The binder, a nanobody, covers a patch of its target built mostly from neighbouring strands, with loops at the edges and one helix contributing a positive charge. The patch mixes greasy and aromatic side chains with several arginines and a lysine. The target is a bacterial WYL domain-containing protein. Nothing here was tested at the bench: the structures and every effect on binding are a model's predictions.

Target sequence: MNYQILDTIKQAARSRQVLRIIYIEKDGTSEGWRYVEPYSFSKDEGEQGLFAWDRAKNGIRRFFIDRISQAEISSETYTPRYQIEIL

Starting nanobody sequence: QVQLVESGGGLVQAGGSLRLSCAASGSISGVLAMGWYRQAPGKQRELVATIVLGRSLVYADSVKGRFTISRDNAKNTVYLQMNSLKPEDTAVYYCRHQRQIDDEYNDYWGQGTQVTVSS

This is the structural model for those sequences.
Amino acid sequence: MNYQILDTIKQAARSRQVLRIIYIEKDGTSEGWRYVEPYSFSKDEGEQGLFAWDRAKNGIRRFFIDRISQAEISSETYTPRYQIEIL
Amino acid sequence: QVQLVESGGGLVQAGGSLRLSCAASGSISGVLAMGWYRQAPGKQRELVATIVLGRSLVYADSVKGRFTISRDNAKNTVYLQMNSLKPEDTAVYYCRHQRQIDDEYNDYWGQGTQVTVSS
């Protein structure tokens, strides 16, 4: 678990700031920078996930946190589409 | 494989009610969202209501207070209770399931059920 990335995600959610991430797929590929609105963490016992709205995909996606290689808070904010559960 | 079967559409007078059902066959693992969209002739398909992550209810402004989305996990079924129907609600209503297993995203749509609201 990369706790600096986790803390960055939490900060973005608390401040309603759009987060940009580099996500490495299971096959090692990446779509580059993705702009996401964070909402909640998965409650699974296994690999912990981030549920976030992917702006390019126009929908919610699950990102396994250990596969997020970079996370940065962008200058853009978002209006929550539903309740943010990240404290 | 997931199949979505919609039912409950039909013709109704303005002010009336209908209840749409969408039954899913197959696995329910990995569900991100399940809900309803509609498309009137010559218009783009639009969100009506969705249940996100099994708990967050999202409604289009045009239906808030009149429509209620709910689910029955035991039956793999999502419902749309439509009250106080208006002619502008006339559309084909589509059920949608968004699912993700690992890094594989799948988007499933039903074939649609017609709702017609007469004056």
């Amino acid at each position: 678990m990369n706790y600096q990335i986790l803390d960055t995600i939490k900060q973005a959610a608390r401040s309603r700031q759009v987060l940009r991430i580099i996500y490495i797929e299971k096959d090692g590929t990446s779509e580059g920078w993705r702009y996401v609105e964070p909402y909640s963490f998965s409650k699974d016992e296994g690999e912990q996930g981030l549920f976030a709205w992917d702006r390019a995909k126009n929908g919610i996606r699950r990102f396994f946190i250990d596969r997020i290689s970079q996370a940065e808070i962008s200058s853009e904010t978002y209006t929550p589409r539903y309740q943010i559960e990240i404290l | 494989q997931v199949q979505l079967v919609e039912s409950g559409g039909g013709l109704v007078q303005a002010g009336g009610s209908l209840r749409l059902s969408c039954a899913a066959s197959g696995s329910i693992s990995g569900v991100l969202a399940m809900g309803w969209y509609r498309q009137a002739p010559g218009k783009q398909r639009e969100l009506v209501a969705t249940i996100v992550l099994g708990r967050s209810l999202v409604y289009a402004d045009s239906v808030k207070g009149r429509f209620t989305i709910s689910r029955d996990n035991a039956k793999n079924t999502v419902y749309l209770q439509m009250n106080s129907l208006k002619p502008e609600d006339t559309a084909v209503y589509y059920c949608r399931h968004q699912r993700q297993i690992d890094d594989e995203y799948n988007d499933y749509w039903g074939q649609g059920t017609q709702v017609t609201v007469s004056s």

Both chains are numbered sequentially, so the nanobody numbers follow no antibody scheme. In the starting model, the binder's Leu32 (CDR1) and Leu53 (CDR2) cover the target's Phe51 and Ile60. Val52, Ser56 and Val58 of CDR2 lie against the target's Tyr82, and Arg55 pairs with its Glu85. In CDR3, Asp102 and Asp103 face the target's Lys26 and Arg67, Gln100 meets Arg62, and Tyr105 rests on Arg61. Each variant below starts from the best design so far, and its substitutions are kept only if binding is predicted to improve.

Problem. Isoleucine in place of Leu32 comes together with serine in place of Val52. Leu32, in CDR1, touches the target's Phe51 and Ile60; Val52, in CDR2, touches Ile60 and Tyr82. Can this greasy patch accept one reshaped side chain and one polar one?

Solution. The variant is predicted to bind far worse, and the starting design stays the best so far. The model finds no placement it trusts, so there are no new contacts to read. Serine is smaller and more polar than valine, which probably suits Ile60 poorly, but the pair cannot be separated.

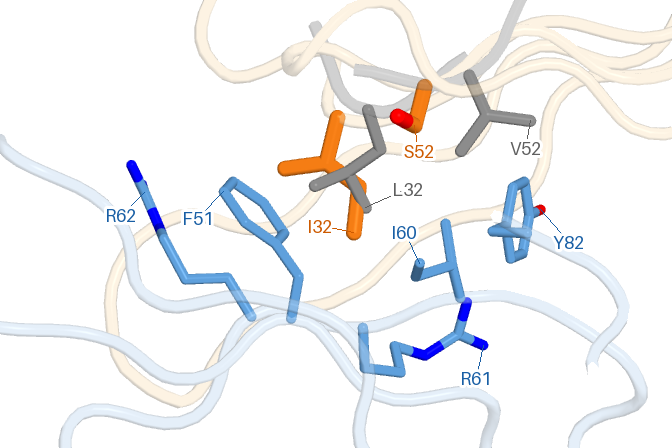
Isoleucine in place of Leu32 and serine in place of Val52, with the old side chains in gray, the new ones in orange, and target residues including Phe51, Ile60 and Tyr82 in blue. Only one of the repeated predictions is pictured each time, with dashes for its possible hydrogen bonds; the discussion ignores those that don't recur across predictions.

Problem. Valine replaces Leu53 and glutamate replaces Asp102. Leu53 (CDR2) lies against the target's Phe51 and Ile60. Asp102 (CDR3) forms salt bridges with Lys26 and Arg67, and its backbone hydrogen-bonds to Arg62. Does keeping the greasiness at one site and the charge at the other keep the binding?

Solution. Predicted binding is far weaker, and neither substitution is kept. Again the model commits to no reliable pose. Both replacements preserve chemical character but change length, so size may matter here; which of the two does the harm is unknown.

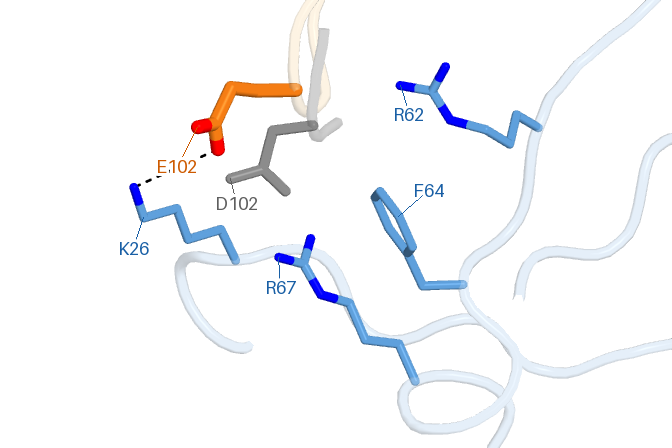
Glutamate in place of Asp102, near the target's Lys26, Arg62, Phe64 and Arg67.

Problem. Two neighbours in CDR3 change: threonine in place of Arg99 and phenylalanine in place of Gln100. Arg99 has no steady contact with the target. Gln100 lies against Arg62, and its side chain hydrogen-bonds to that residue's backbone. Is a polar contact worth trading for an aromatic ring?

Solution. The modelled interaction gets stronger, and both substitutions carry forward. Phe100 now touches the target's Arg62 and Phe64, while Thr99 still makes no steady contact. The whole pose shifts: Leu32 trades Ile60 for Arg61, Leu47 reaches Trp53, and the side chain of Tyr37 hydrogen-bonds to the backbone of Asn58. Asp102 loses its salt bridge with Lys26 and its backbone hydrogen bond to Arg62. An aromatic ring beside Phe64 is a plausible source of the gain, though Thr99 came with it.

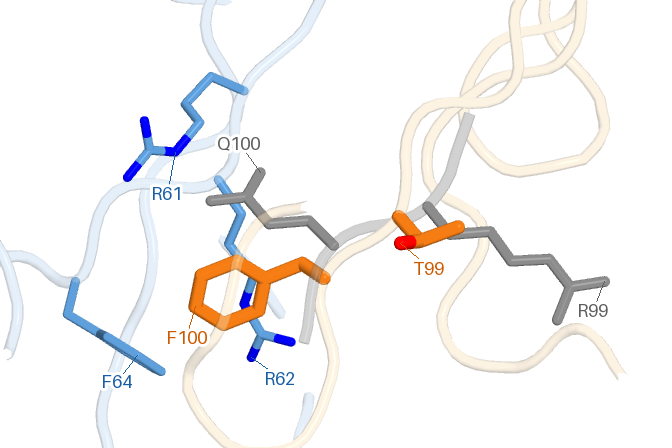
Phenylalanine in place of Gln100 and threonine in place of Arg99, near the target's Arg61, Arg62 and Phe64.

Problem. Leucine takes the place of Val58, alone. In the best design so far, this CDR2 residue rests on the target's Arg81 and Tyr82. Would a slightly larger greasy side chain cover them better?

Solution. No: this variant is predicted to bind far worse, and Val58 stays. The model no longer settles on a dependable pose. As the only substitution, leucine carries the whole effect, and its extra bulk is the likeliest reason.

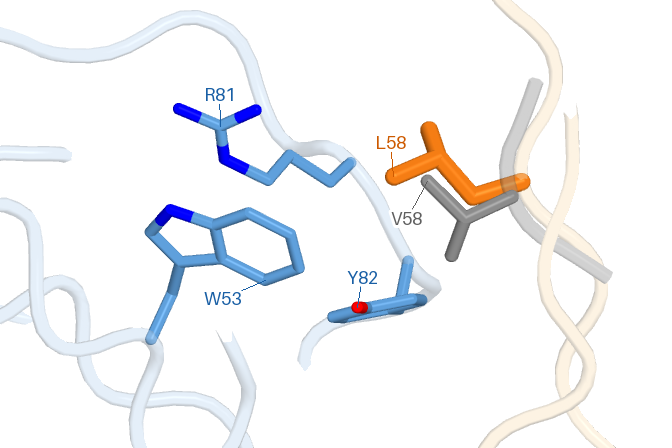
Leucine in place of Val58, near the target's Trp53, Arg81 and Tyr82.

Problem. Isoleucine replaces Ala33 and glutamine replaces Leu53. Ala33, in CDR1, only grazes the target's Ile60; Leu53, since the pose shifted, lies against Phe51. What happens when one site gains bulk and the other gains polarity?

Solution. Predicted binding drops sharply, so both originals remain. No trustworthy pose emerges. Glutamine's polar side chain is probably a poor partner for Phe51, but the added bulk at position 33 could be equally to blame.

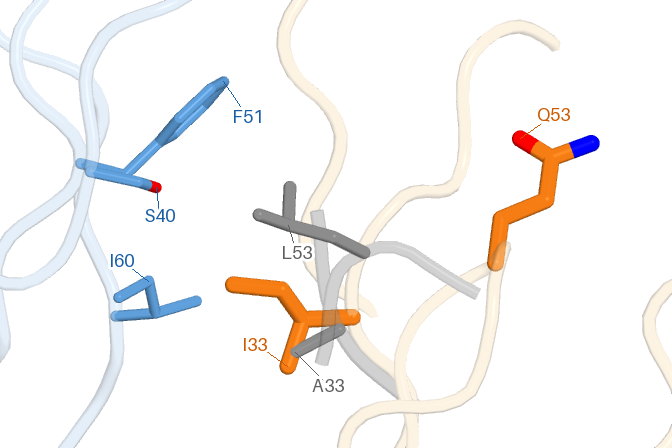
Isoleucine in place of Ala33 and glutamine in place of Leu53, with the variant laid onto the earlier design's pose, near the target's Ser40, Phe51 and Ile60.

Problem. Isoleucine stands in for Leu53, and tryptophan for Tyr105. Leu53 touches the target's Phe51, while Tyr105, late in CDR3, rests on Arg61. Both replacements keep the general character of the originals. Is that enough?

Solution. It is not, by the model's account: the variant is predicted to bind far worse and is dropped. Its pose is too uncertain to yield contacts. Tryptophan is larger than tyrosine and may fit less well, but its effect cannot be told from that of Ile53.

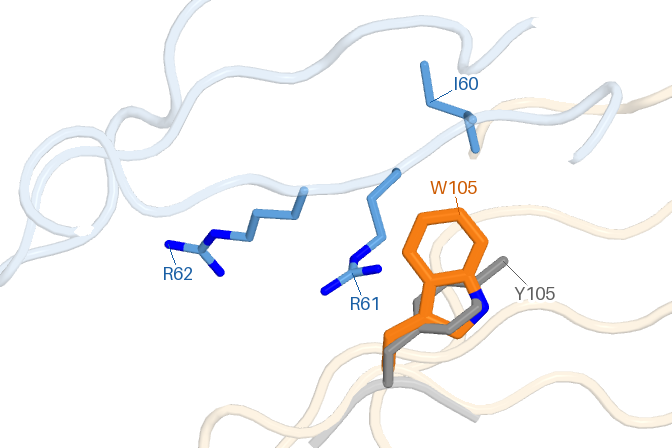
Tryptophan in place of Tyr105, with the variant laid onto the earlier design's pose, near the target's Ile60, Arg61 and Arg62.

Problem. A single substitution puts leucine in place of Thr50, at the start of CDR2. Thr50 lies against the target's Trp53. Which side chain suits that neighbour better?

Solution. Leucine does: the variant is predicted to bind better and becomes the best design so far. Leu50 touches the same Trp53. Being larger and greasier than threonine, it probably covers the aromatic ring more fully, and here no second substitution shares the credit.

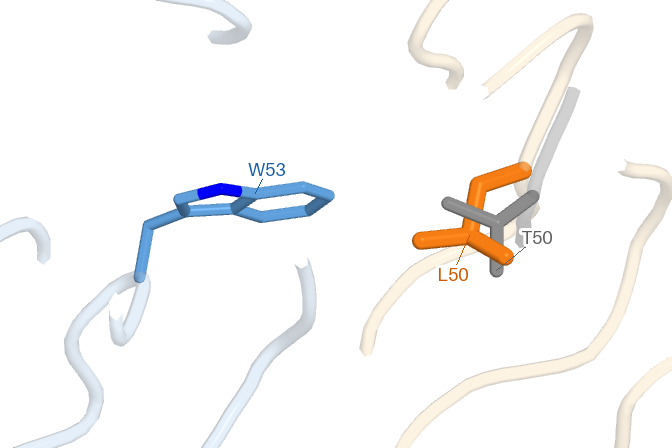
Leucine in place of Thr50, near the target's Trp53.

Problem. Isoleucine replaces Leu57 and lysine replaces Tyr105. Leu57, in CDR2, makes only light contact with the target's Arg81 and Tyr82; Tyr105 rests on Arg61. How does a positive charge fare at position 105?

Solution. The modelled interaction becomes far weaker, and the variant is set aside. Lys105 leaves Arg61 and lies against Glu25, while Ile57 has no steady contact. The backbone of Phe100 gains a hydrogen bond to Arg62, but Phe100 loses Phe64, Leu53 loses Phe51, and Gln98 loses Gly59. Asp103 also ends up near Glu25, a like charge. Lysine and Arg61 are both positive, which may explain part of the loss.

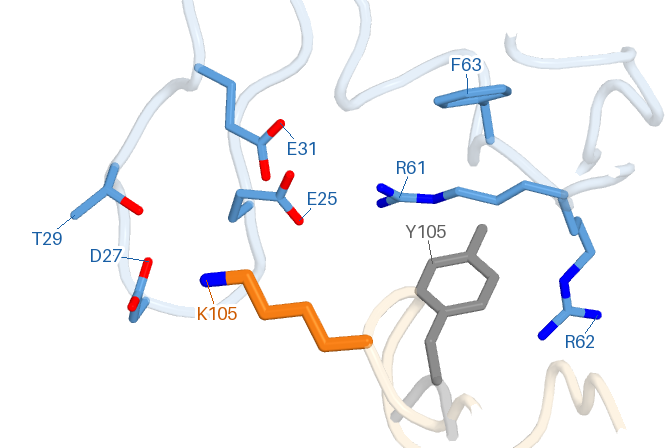
Lysine in place of Tyr105, near target residues including Glu25, Arg61 and Arg62.

Problem. Alanine replaces Val52, and leucine replaces Glu104. Val52 spans the target's Ile60 and Tyr82, whereas Glu104, in CDR3, makes only slight contact with Lys26. Can the interface spare some greasy surface and a negative charge?

Solution. Apparently not both at once: predicted binding is far weaker, and Val52 and Glu104 are retained. The model offers no firm pose. Alanine has less surface to offer Ile60 and Tyr82, a likely cost, though the lost charge may contribute.

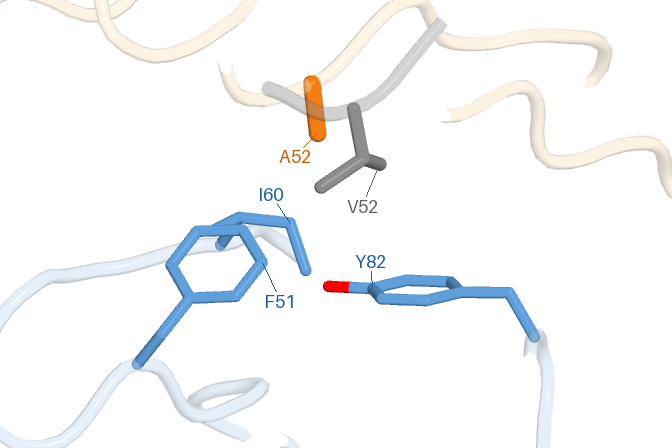
Alanine in place of Val52, near the target's Phe51, Ile60 and Tyr82.

Problem. Isoleucine takes over from Leu50, and aspartate from Tyr105. Leu50 lies against the target's Trp53; Tyr105 lies against Arg61. Does a negative charge facing an arginine bring a gain?

Solution. Predicted binding is about the same, so the best design so far does not change. Ile50 keeps Trp53, and Asp105 keeps Arg61 while adding a salt bridge to it. Gln98 also reaches Ile60, the backbone of Asp102 hydrogen-bonds to Lys26, and Asp103 exchanges its packing against Lys26 for Phe64. Opposite charges suit each other, but the new contacts bring no predicted net benefit, and the contacts do not show why.

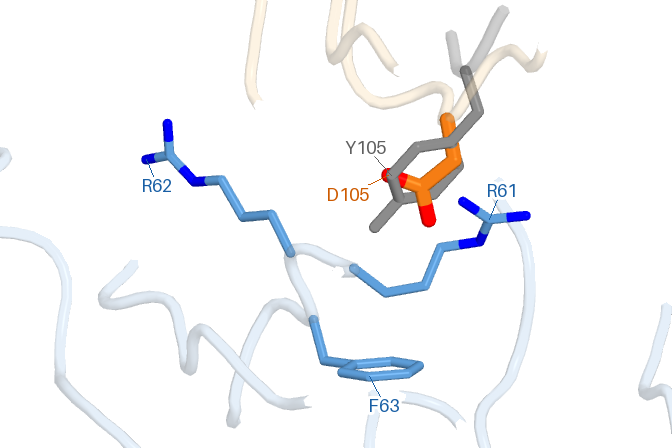
Aspartate in place of Tyr105, near the target's Arg61, Arg62 and Phe63.

Problem. Lysine replaces Arg96 and proline replaces Gln98, both in CDR3. The side chain of Arg96 hydrogen-bonds to the backbone of the target's Lys57 and Asn58. Gln98 lies against Gly59, and its side chain hydrogen-bonds to the backbone of Ile60. Can these polar links be altered safely?

Solution. The variant is predicted to bind far worse, and both residues stay as they were. No pose is reliable enough to interpret. Proline's side chain cannot hydrogen-bond as glutamine's does, a probable loss, but lysine's share remains unknown.

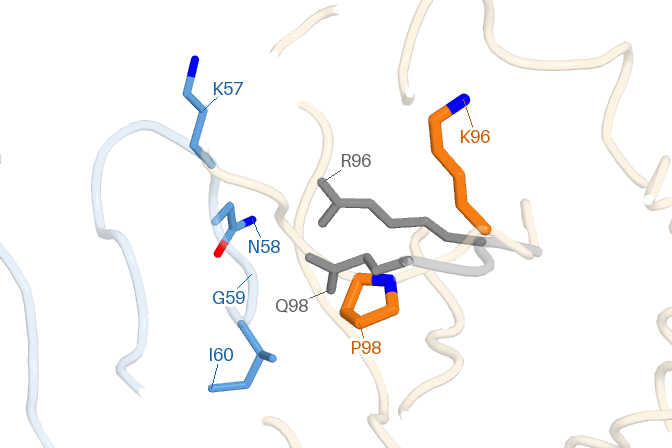
Lysine in place of Arg96 and proline in place of Gln98, with the variant laid onto the earlier design's pose, near the target's Lys57, Asn58, Gly59 and Ile60.

Problem. Phenylalanine now replaces Arg96, and glutamate replaces Asp103. Arg96 holds the backbone of the target's Lys57 and Asn58. Asp103 lies against Lys26, hydrogen-bonds to it through its own backbone, and forms a salt bridge with Arg67. Which of these contacts survive?

Solution. Predicted binding is weaker, though the loss is not among the large ones, and the substitutions are rejected. Glu103 keeps Lys26 and the Arg67 salt bridge and adds Phe64, but its backbone hydrogen bond is gone. Phe96 has no steady contact. Gln98 hydrogen-bonds to Arg61 instead of the Ile60 backbone and leaves Gly59, and Leu32 leaves Arg61. Phenylalanine's side chain cannot replace arginine's hydrogen bonds, a likely part of the cost.

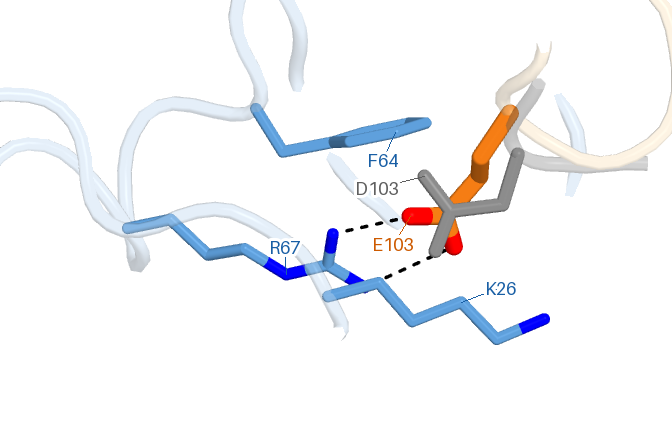
Glutamate in place of Asp103, near the target's Lys26, Phe64 and Arg67.

Problem. Methionine replaces Ser56, and glutamate replaces Gln98. Ser56, in CDR2, touches the target's Tyr82; Gln98 touches Gly59 and hydrogen-bonds to the backbone of Ile60. Would more bulk at one site and a charge at the other be tolerated?

Solution. The prediction is a large loss of binding, and the variant goes no further. The model cannot place it with confidence. Methionine is much bulkier than serine and glutamate brings a charge that glutamine lacks; either could be responsible.

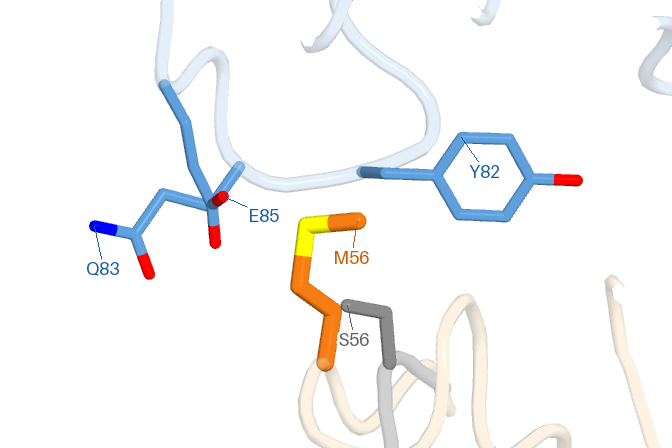
Methionine in place of Ser56, near the target's Tyr82, Gln83 and Glu85.

Problem. Asparagine replaces Leu50 and proline replaces Val52. Leu50 covers the target's Trp53, and Val52 covers Ile60 and Tyr82. How much does this stretch of CDR2 depend on those two side chains?

Solution. Probably a great deal: the variant is predicted to bind far worse, and both residues remain. Once more there is no settled pose. Polar asparagine is likely a weaker partner for Trp53 than leucine, but proline's part cannot be separated out.

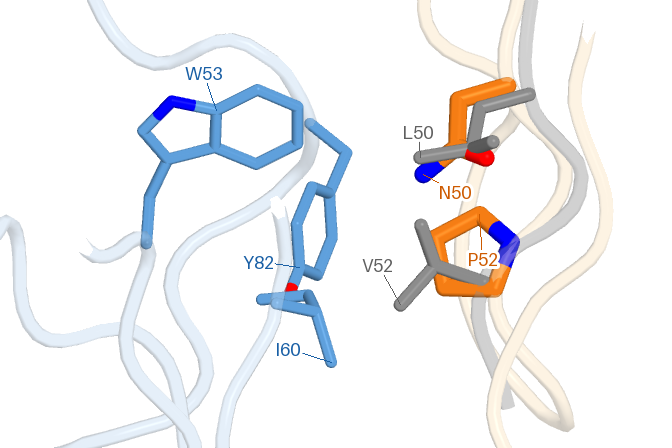
Proline in place of Val52 and asparagine in place of Leu50, with the variant laid onto the earlier design's pose, near the target's Trp53, Ile60 and Tyr82.

Problem. Tryptophan replaces Leu53, and tyrosine replaces Asp102. Leu53 lies against the target's Phe51; Asp102 now has only marginal contact with Lys26. Do two large aromatic residues strengthen the interface?

Solution. They do not: predicted binding is far weaker, and the best design so far stands. Yet Trp53 of the binder still meets Phe51, and Tyr102 still has its slight contact with Lys26. The listed contacts therefore do not explain the loss.

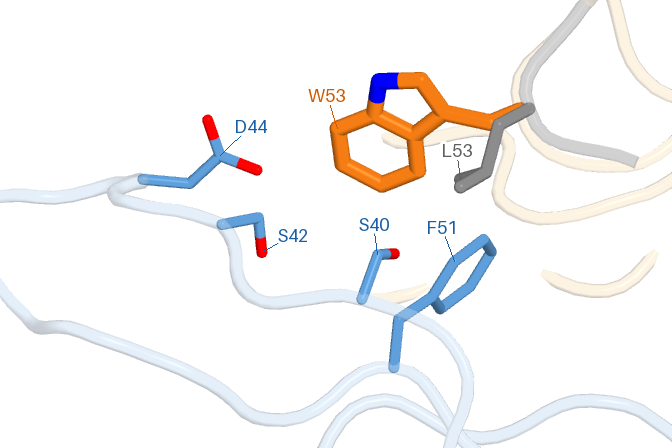
Tryptophan in place of Leu53, near the target's Ser40, Ser42, Asp44 and Phe51.

Problem. Glycine replaces Ser56 and leucine replaces Tyr105. Ser56 rests on the target's Tyr82, and Tyr105 on Arg61. Can either position manage with less?

Solution. Together, at least, they cannot: the variant is predicted to bind far worse and is discarded. Gly56 retains only a trace of contact with Tyr82, Leu105 still lies against Arg61, and Gln98 loses Gly59. Glycine has no side chain to offer Tyr82, which may matter, though leucine's loss of aromaticity may too.

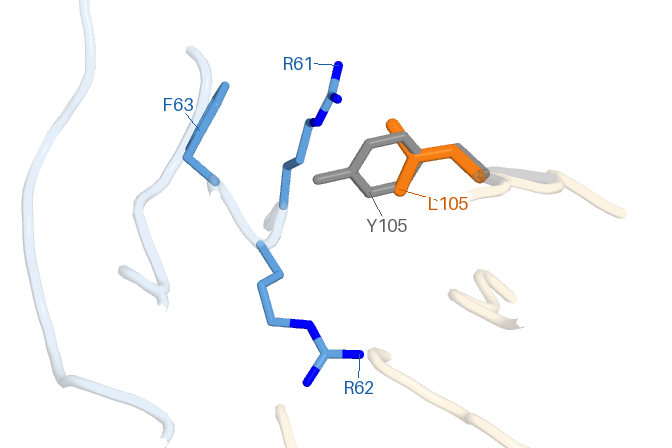
Leucine in place of Tyr105, near the target's Arg61, Arg62 and Phe63.

Problem. Tyrosine replaces Val52 and isoleucine replaces Ser56. Both originals touch the target's Tyr82, and Val52 also touches Ile60. Is there room for larger side chains here?

Solution. The modelled interaction gets far weaker, and Val52 and Ser56 are kept. The pose is not dependable. Both replacements are bulkier than what they replace, so crowding is a reasonable guess, without saying which one matters more.

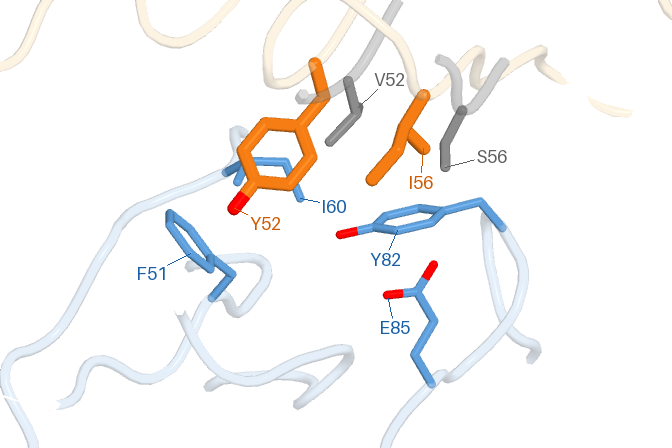
Tyrosine in place of Val52 and isoleucine in place of Ser56, near the target's Phe51, Ile60, Tyr82 and Glu85.

Problem. Glycine replaces Ala33 in CDR1, and lysine replaces Ile101 in CDR3. Neither original has a steady contact with the target. Can substitutions at such quiet positions matter?

Solution. They can: the variant is predicted to bind better, and both substitutions are carried forward. Gly33 makes faint contact with the target's Ile60, Lys101 makes none that is steady, and Gln98 now lies against Ile60 as well. These small changes do not fully explain the gain, nor do they show which substitution earns it.

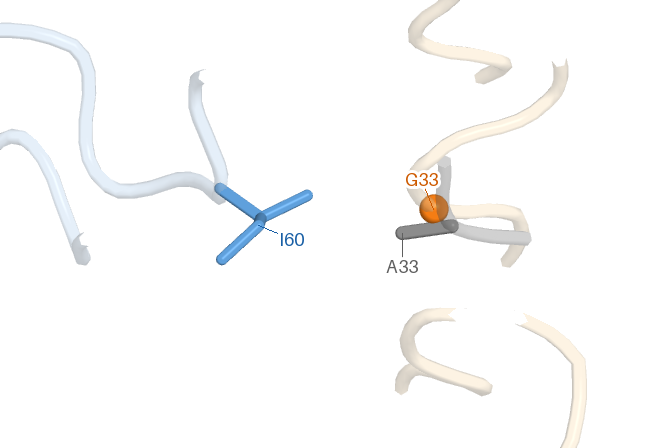
Glycine in place of Ala33, near the target's Ile60.

This last variant is the best design overall. It carries Gly33, Leu50, Thr99, Phe100 and Lys101, and is predicted to bind far better than the starting nanobody, with an interface the model places confidently.

Final nanobody sequence: QVQLVESGGGLVQAGGSLRLSCAASGSISGVLGMGWYRQAPGKQRELVALIVLGRSLVYADSVKGRFTISRDNAKNTVYLQMNSLKPEDTAVYYCRHQTFKDDEYNDYWGQGTQVTVSS

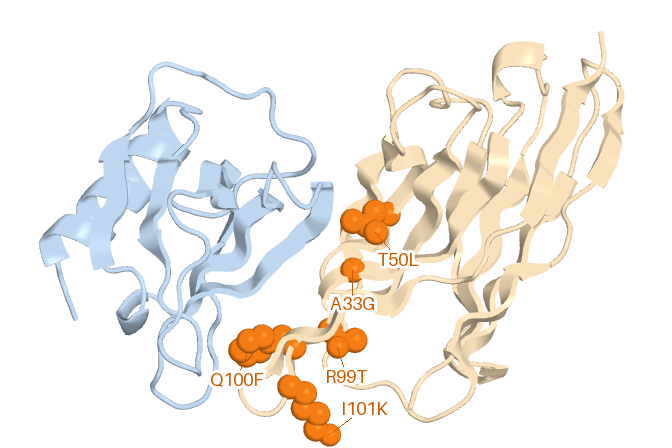
The whole final complex, with the target in pale blue, the binder in pale orange, and the side chains that differ from the start as orange spheres.

What does this target want from a binder? The predictions favor compact, greasy side chains in CDR2. Leucine at position 50, facing the target's Trp53, has the clearest support, because it was tried alone; isoleucine there came with no net change, alongside Asp105. Valine at 58, against Arg81 and Tyr82, is also well supported, since leucine alone is predicted to be far worse. Val52, Leu53 and Ser56 are best left alone: every replacement tried, larger or smaller, came with a large predicted loss, though always beside another substitution.

In CDR3, the predictions favor an aromatic residue at 100, near Arg62 and Phe64, with the caution that Thr99 arrived with it. Side chains that can hydrogen-bond to the target's backbone seem to suit positions 96 and 98, where arginine and glutamine outlasted their replacements. A negative charge at 103 suits Lys26 and Arg67, and aspartate is the safer choice. At 105, facing Arg61, tyrosine holds up and aspartate may be tolerated, while lysine, leucine and tryptophan all appeared in much weaker variants.

What to avoid, then, is extra bulk at position 58, polar replacements along the greasy CDR2 surface, and the loss of the polar side chains at 96 and 98. Except at positions 50 and 58, these lessons rest on paired substitutions, so they are best held as leanings.